The target is a bacterial addiction module toxin of the RelE/StbE family.

Target sequence: MTWQISFTPGAEKELKKLGKQESQRITRYLKERVTQDPRALGTVLKGQLREFWRYRVEDYRVLVKIQDEKLLILVIHRVHRSKSYFAVDP

Starting minibinder sequence: HEEEEEEFELILKKLDELLRKLRRLAEKVRGNARLFRRVIKLMKMVKEVKKEVKKSRKADMKAEEKEDPVLVFKYRLESLRRAYRELERAAQ

Predicted structure:
Amino acid sequence: MTWQISFTPGAEKELKKLGKQESQRITRYLKERVTQDPRALGTVLKGQLREFWRYRVEDYRVLVKIQDEKLLILVIHRVHRSKSYFAVDP
Amino acid sequence: HEEEEEEFELILKKLDELLRKLRRLAEKVRGNARLFRRVIKLMKMVKEVKKEVKKSRKADMKAEEKEDPVLVFKYRLESLRRAYRELERAAQ
């Protein structure tokens, strides 16, 4: 129950580009949901990328390193979804 | 997915821009062996990431899994750009 979250300067910069509501939704998800069980909600990347974990928050993807009881937020990236991109709905 | 392909292209473009900046910095610090070696090392690192990006574009992956390399490459690109800025400051 002592998980700590920190952001790289790059991740902080990406957060600042977002609107206030979106930034708060992402940080709330990280602080309130992910910290309860980081490895249960996250997905470890495959192969040589296995040191990284990824979370999906609405249209956002969050790249993280998990070490001890710390979550280091590396990247916050918005996935743009066109109407055709969501065609995989059946 | 077209979006991932656009992200790969953007990352490659920025890596090439970074290589051009590093080549110019290498010329600027040619007389400083220690700095020159650090610039050359960073150029090698940028070239390696560029190879990995091209390799990942060719990989046979599910659509959802293609976004994962993009995230890692964005992280690596930002780390390389930060290293460049540190060397640039040291060269002043």
């Amino acid at each position: 129950m002592t998980w700590q979250i920190s952001f790289t300067p790059g991740a902080e910069k990406e957060l600042k580009k977002l609107g206030k509501q979106e930034s708060q939704r992402i940080t709330r998800y990280l602080k309130e949901r992910v910290t309860q069980d980081p490895r249960a909600l996250g997905t470890v990347l495959k192969g040589q990328l296995r040191e990284f974990w990824r979370y999906r928050v609405e249209d956002y993807r969050v790249l993280v390193k998990i070490q001890d009881e710390k979550l280091l937020i590396l990247v916050i990236h918005r996935v743009h979804r066109s109407k055709s991109y969501f065609a995989v709905d059946p | 997915h077209e979006e991932e392909e656009e992200e790969f292209e953007l990352i490659l473009k920025k890596l090439d821009e970074l290589l051009r900046k590093l080549r110019r910095l290498a010329e600027k610090v040619r007389g400083n062996a220690r700095l020159f070696r650090r610039v050359i090392k960073l150029m090698k690192m940028v070239k390696e990431v560029k190879k990995e990006v091209k390799k990942s574009r060719k990989a046979d992956m599910k659509a959802e899994e293609k976004e994962d390399p993009v995230l890692v490459f964005k992280y690596r690109l930002e780390s390389l750009r930060r290293a460049y800025r540190e060397l640039e400051r040291a060269a002043q």

All structures and binding outcomes described here were computed, not measured.

## Design 1: K74I

The K74I variant was predicted to gain affinity for the target. Lys74, on binder helix 3, had rested against target His77; isoleucine kept that contact and also reached target Val75. A branched hydrocarbon probably suited this partly nonpolar patch better than a flexible, charged chain. Elsewhere, binder Glu7 gained a hydrogen bond to target His77, while binder Glu65 lost its salt bridge to target Lys46. This design became the parent for the next changes.

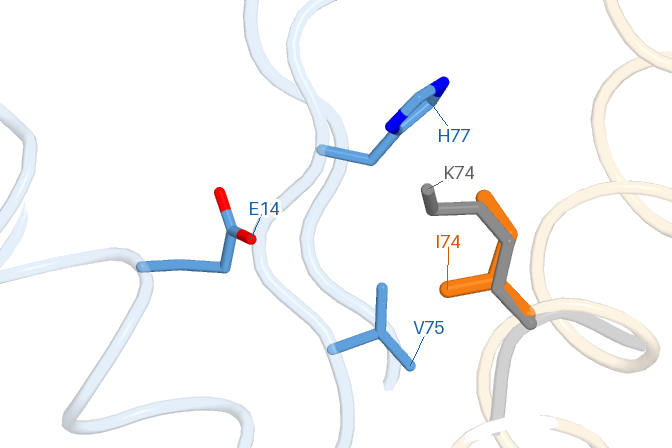
K74I beside target Glu14, Val75 and His77, with the old side chain gray, the new one orange and target residues blue. Here and below, any dashes link polar atoms that lie close in one sampled model; the text counts only contacts that most of the models share.

## Design 2: E3H/E67Y/Y75V

Once E3H/E67Y/Y75V was made, the modelled interaction was severely undermined. In the parent, Glu3 on helix 1 lay against target His80, while on helix 3, Glu67 paired with target Arg61 and Tyr75 covered target Phe52 and Leu74. The variant could not be placed reliably on the target. Losing a charge pair or an aromatic ring could have hurt, but the effects could not be separated.

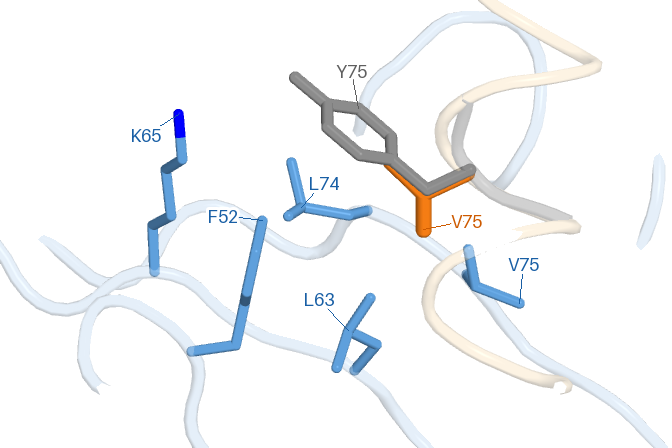
Y75V laid onto the parent's pose, near target Phe52, Leu63 and Leu74.

## Design 3: D68N

D68N probably made a much worse binder, according to the prediction. Asp68, on binder helix 3, had leaned on target Leu45 and formed a salt bridge with target Arg54. Asparagine only grazed them, although binder Leu71 now touched Arg54. Since asparagine is close to aspartate in size but neutral, a well-placed negative charge seemed important here.

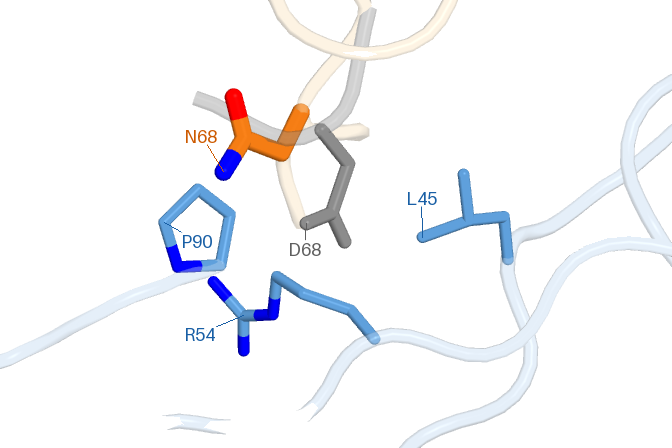
D68N with target Leu45, Arg54 and Pro90.

## Design 4: Y75H

Y75H was computed to be roughly binding-neutral. Histidine kept the binder tyrosine's contacts with target Phe52 and Leu74 and added target Leu63. A smaller flat ring apparently covered this hydrophobic patch adequately, but the change was not carried forward.

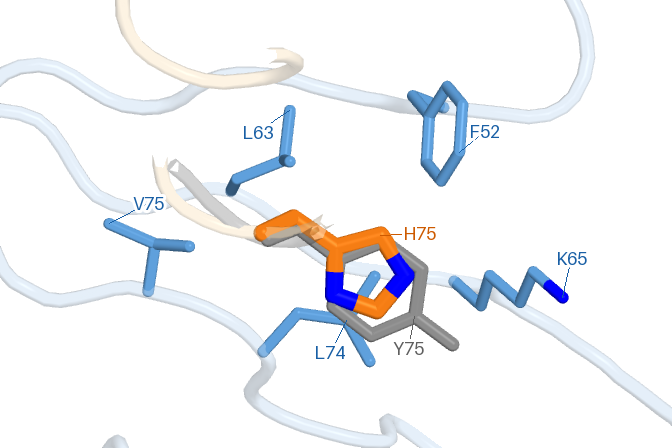
Y75H among target Phe52, Leu63 and Leu74.

## Design 5: E7D

Relative to the parent, E7D made the predicted interaction neither clearly stronger nor weaker. The shorter acid on binder helix 1 still hydrogen-bonded to target His77 but no longer packed against it, and binder Leu71 picked up target Arg54. The lost packing therefore looked dispensable. The parent kept Glu7.

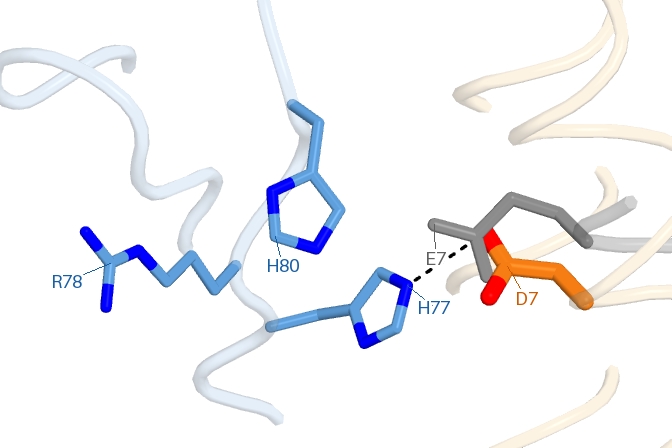
E7D near target His77, Arg78 and His80.

## Design 6: D68F/L71N/R82Y

The D68F/L71N/R82Y variant was expected to lose much of its affinity. On the parent's helix 3, Asp68 paired with target Arg54, Leu71 nestled among target Arg61, Leu63 and His77, and Arg82 brushed target Pro9. No dependable bound arrangement emerged for the variant. Removing the acid was a plausible cause, given D68N, and replacing leucine with a polar amide may have added to the cost.

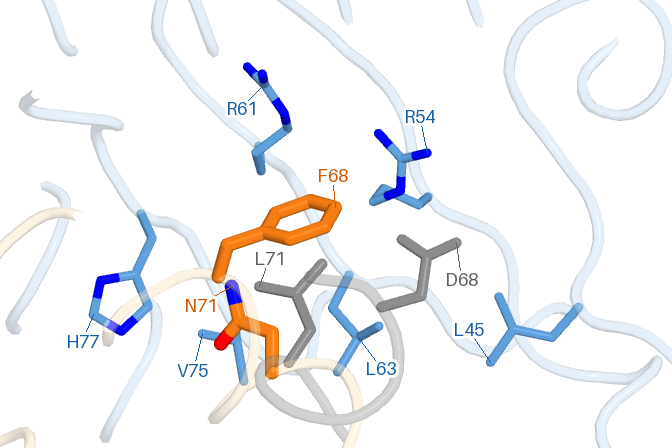
L71N and D68F with target Leu45, Arg54, Arg61, Leu63 and His77.

## Design 7: E3D/E67D/V72Y

With E3D/E67D/V72Y in place, the computed interaction was greatly weakened. The binder shifted: its Asp3 barely reached target His80, and its Asp67 paired with target Arg54 instead of Arg61. Val72, on binder helix 3, had sat against target Leu49, Phe52 and Leu63, whereas tyrosine missed Leu63, which binder Tyr75 now touched. Binder Asp68 also lost target Leu45 and Arg54. Shorter acids, a bulkier ring or both may have displaced the helix.

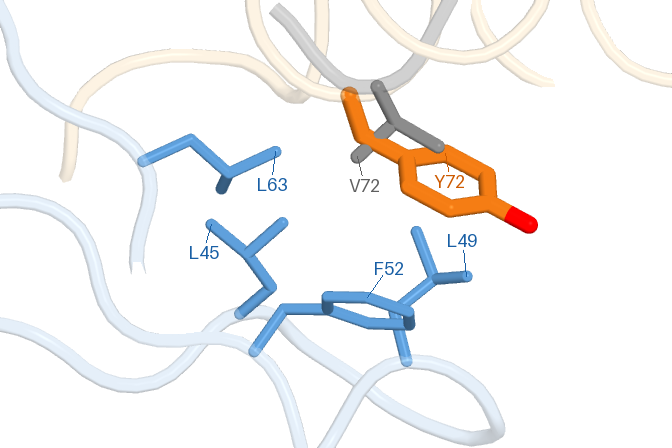
V72Y beside target Leu45, Leu49, Phe52 and Leu63.

## Design 8: E67D

E67D alone was predicted to give a far worse binder. The salt bridge to target Arg61 survived, but the binder moved, and its Tyr75 again met target Leu63. Aspartate is one methylene shorter than glutamate, so keeping the charge pair may have pulled the helix into a poorer position. Matching the charge was evidently not enough.

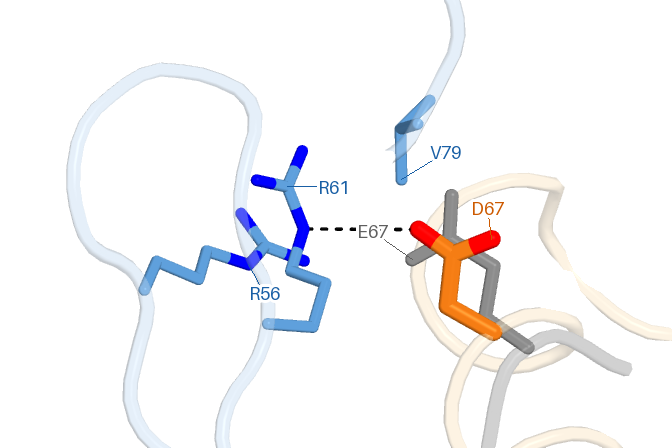
E67D with target Arg56, Arg61 and Val79.

## Design 9: R85P

R85P was a large loss for modelled binding. Neither arginine nor proline at this position in binder helix 3 touched the target consistently. Proline lacks the backbone amide hydrogen that helices rely on, however, and may have distorted this one. As the binder shifted, its Glu64 gained salt bridges to target Arg54 and Arg56, and its Glu65 to target Lys46, but its Glu3 left target His80 and its Glu7 lost the hydrogen bond to target His77.

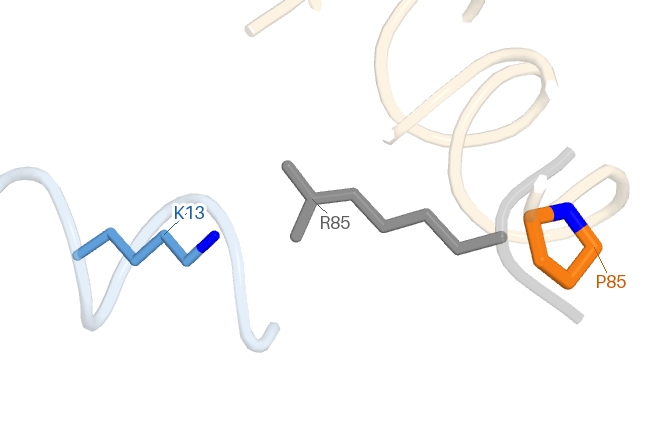
R85P shown with target Lys13.

## Design 10: P69I/Y84R/E88K

Compared with the parent, P69I/Y84R/E88K made the predicted interaction stronger. All three changes lay in binder helix 3. Ile69 only skimmed target Leu49, as proline had, and positions 84 and 88 had no lasting target contact before or after. The gains appeared elsewhere, in salt bridges from binder Glu64 to target Arg54 and Arg56 and from binder Glu65 to target Lys46. Replacing proline may have let the nearby backbone present these acids better, though no change was tried alone. This design became the new parent.

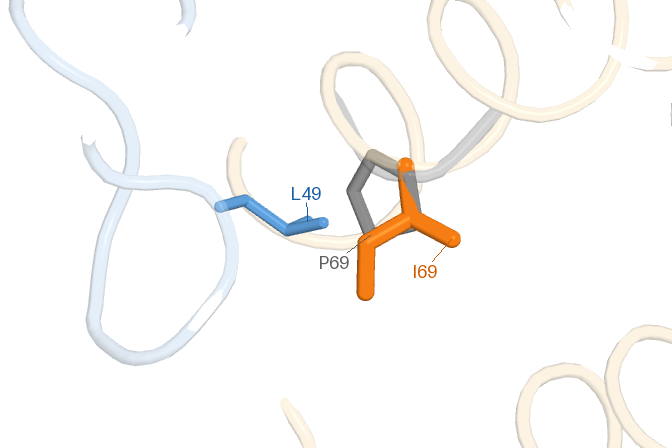
P69I next to target Leu49.

## Design 11: R82D

The R82D variant was predicted to keep about the affinity of the parent. Binder Arg82 had lain against target Pro9, which aspartate scarcely reached. Tolerance of both a shorter chain and a reversed charge suggested that this contact contributed little. The change was not kept.

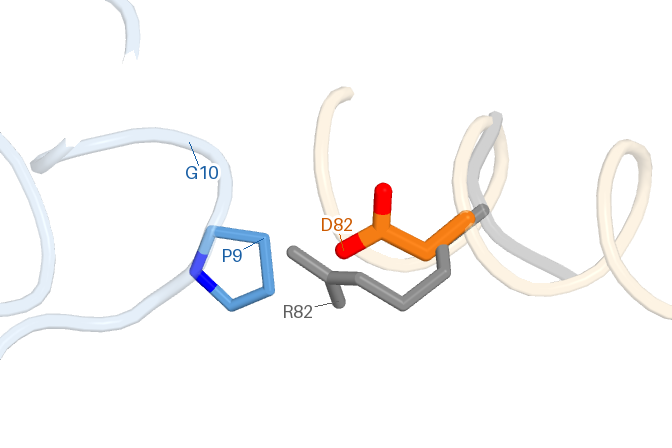
R82D near target Pro9 and Gly10.

## Design 12: E6D/E7G/D68E

After E6D/E7G/D68E was introduced, the modelled interaction was much weaker. On binder helix 1, position 6 had no stable target contact either way, and Gly7 gave up the hydrogen bond and packing with target His77. Binder Glu68 kept target Leu45 and Arg54 while adding contact with Leu63 and a salt bridge to Arg61.

The binder moved, however. Although its Ile69 and Tyr75 gained packing, its Glu64, Glu67 and Leu71 lost target Arg56, Val79 and Arg61, respectively. The longer acid may have displaced its neighbours, or glycine may have loosened helix 1.

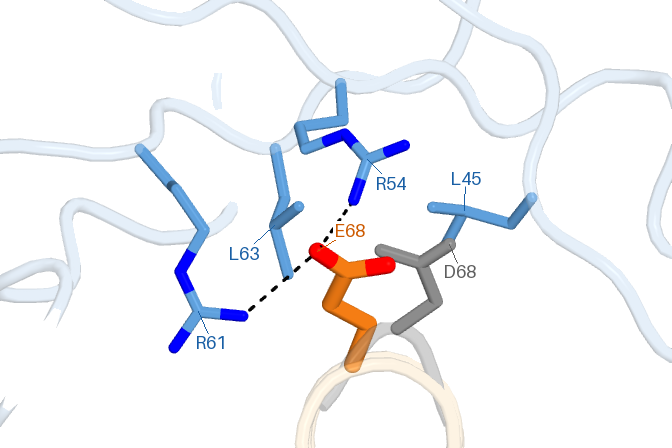
D68E among target Leu45, Arg54, Arg61 and Leu63.

## Design 13: E67R/V72H/Y75W

The prediction marked E67R/V72H/Y75W as probably a much poorer binder. The parent's Glu67 had paired with target Arg61 and touched target Val79, while its Val72 and Tyr75 covered the hydrophobic patch around target Phe52. No trustworthy placement was found for the variant. Repulsion between arginines, a polar ring replacing valine and the bulk of tryptophan were all possible causes.

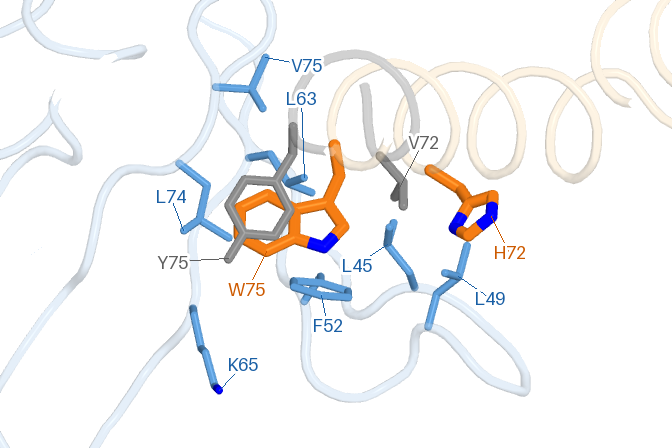
Y75W and V72H with target Leu49, Phe52, Leu63 and Leu74.

## Design 14: E4R/E7S/D68R

E4R/E7S/D68R was a heavy loss for computed binding. In the parent, Glu4 on helix 1 had no persistent target contact, Glu7 engaged target His77, and Asp68 paired with target Arg54. The variant's position was too uncertain to assign new contacts. A positive charge facing Arg54 would likely be repelled, in keeping with D68N, but the other changes may also have contributed.

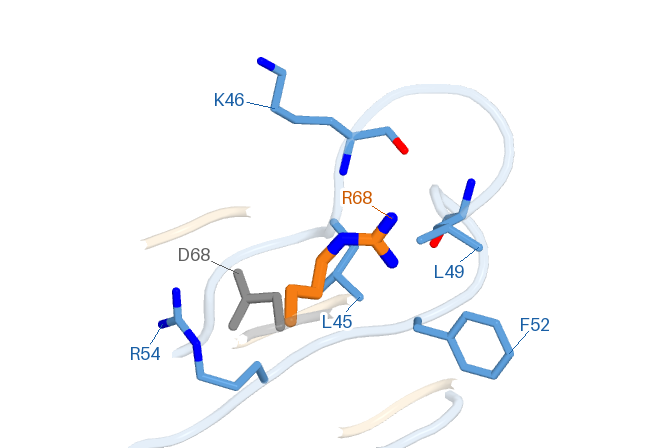
D68R laid onto the parent's pose, near target Leu45, Lys46 and Arg54.

## Design 15: K14F/L42A/E78N

Relative to the parent, K14F/L42A/E78N left the predicted interaction about as strong. These binder positions, on helices 1, 2 and 3 respectively, made no sustained target contact before or after, which probably explained the tolerance. Binder Glu7 lost its packing against target His77, a loss also tolerated in E7D. The parent was retained.

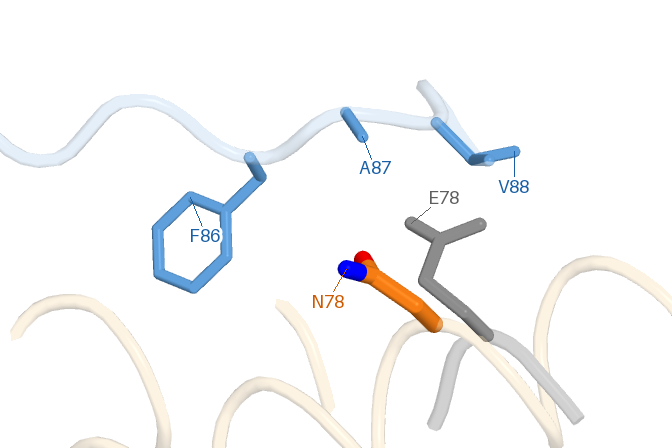
E78N shown with target Phe86, Ala87 and Val88.

## Design 16: E64A/I69L/V72I

The E64A/I69L/V72I variant was expected to lose affinity. On binder helix 3, Ala64 could not keep the salt bridges to target Arg54 and Arg56, and Leu69 lost the faint contact with target Leu49. Binder Ile72 kept target Leu63 but exchanged Leu49 and Phe52 for Leu45. The binder shifted, and its Glu7 stopped packing against target His77. Either the missing charge or the altered hydrophobic fit could have been responsible.

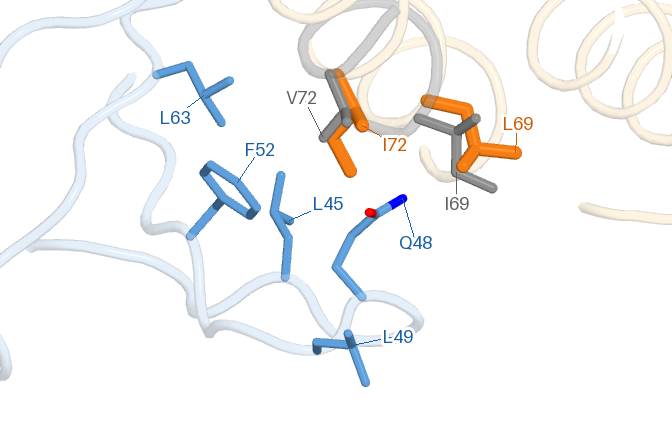
V72I and I69L near target Leu45, Leu49, Phe52 and Leu63.

## What the predictions favored

The best overall was design 10, which carried P69I/K74I/Y84R/E88K and was predicted to bind far better than the starting minibinder.

Final sequence: HEEEEEEFELILKKLDELLRKLRRLAEKVRGNARLFRRVIKLMKMVKEVKKEVKKSRKADMKAEEKEDIVLVFIYRLESLRRARRELKRAAQ

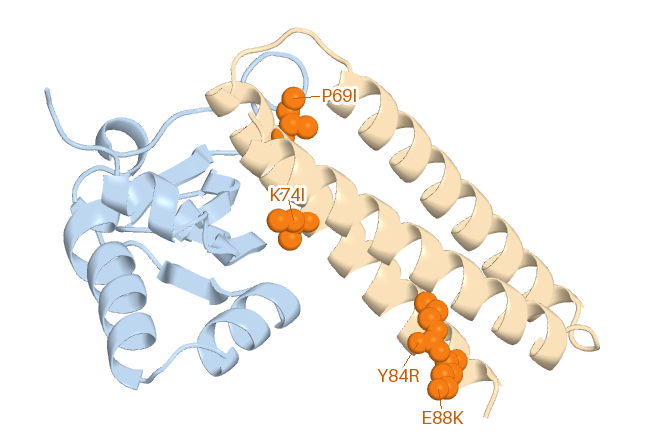
The final complex, with the target pale blue, the binder pale orange and side chains that differ from the start as orange spheres.

The predictions favored a binder whose helix 3 offered acids to the target's basic residues. The clearest preferences were for aspartate at binder position 68, facing target Arg54, and glutamate at 67, facing target Arg61. Binder Glu64 and Glu65 extended this network to target Arg56 and Lys46, though neither was tested alone.

Beside the acids, the favored design placed nonpolar side chains: Leu71 and a compact Val72 around target Leu63, and Ile74 against target Val75 and His77. Of these, only Ile74 had its benefit isolated. Binder position 75 accepted a tyrosine or histidine ring against target Phe52, and position 7 accepted either acid for hydrogen bonding to target His77, while position 82 tolerated charge reversal.

The predictions argued against neutralizing binder Asp68, shortening Glu67 or introducing proline into helix 3, even away from the contacts. Less certainly, because the changes came in groups, they also disfavored positive charges at binder positions 67 and 68, a polar residue at 71 and larger side chains at 72.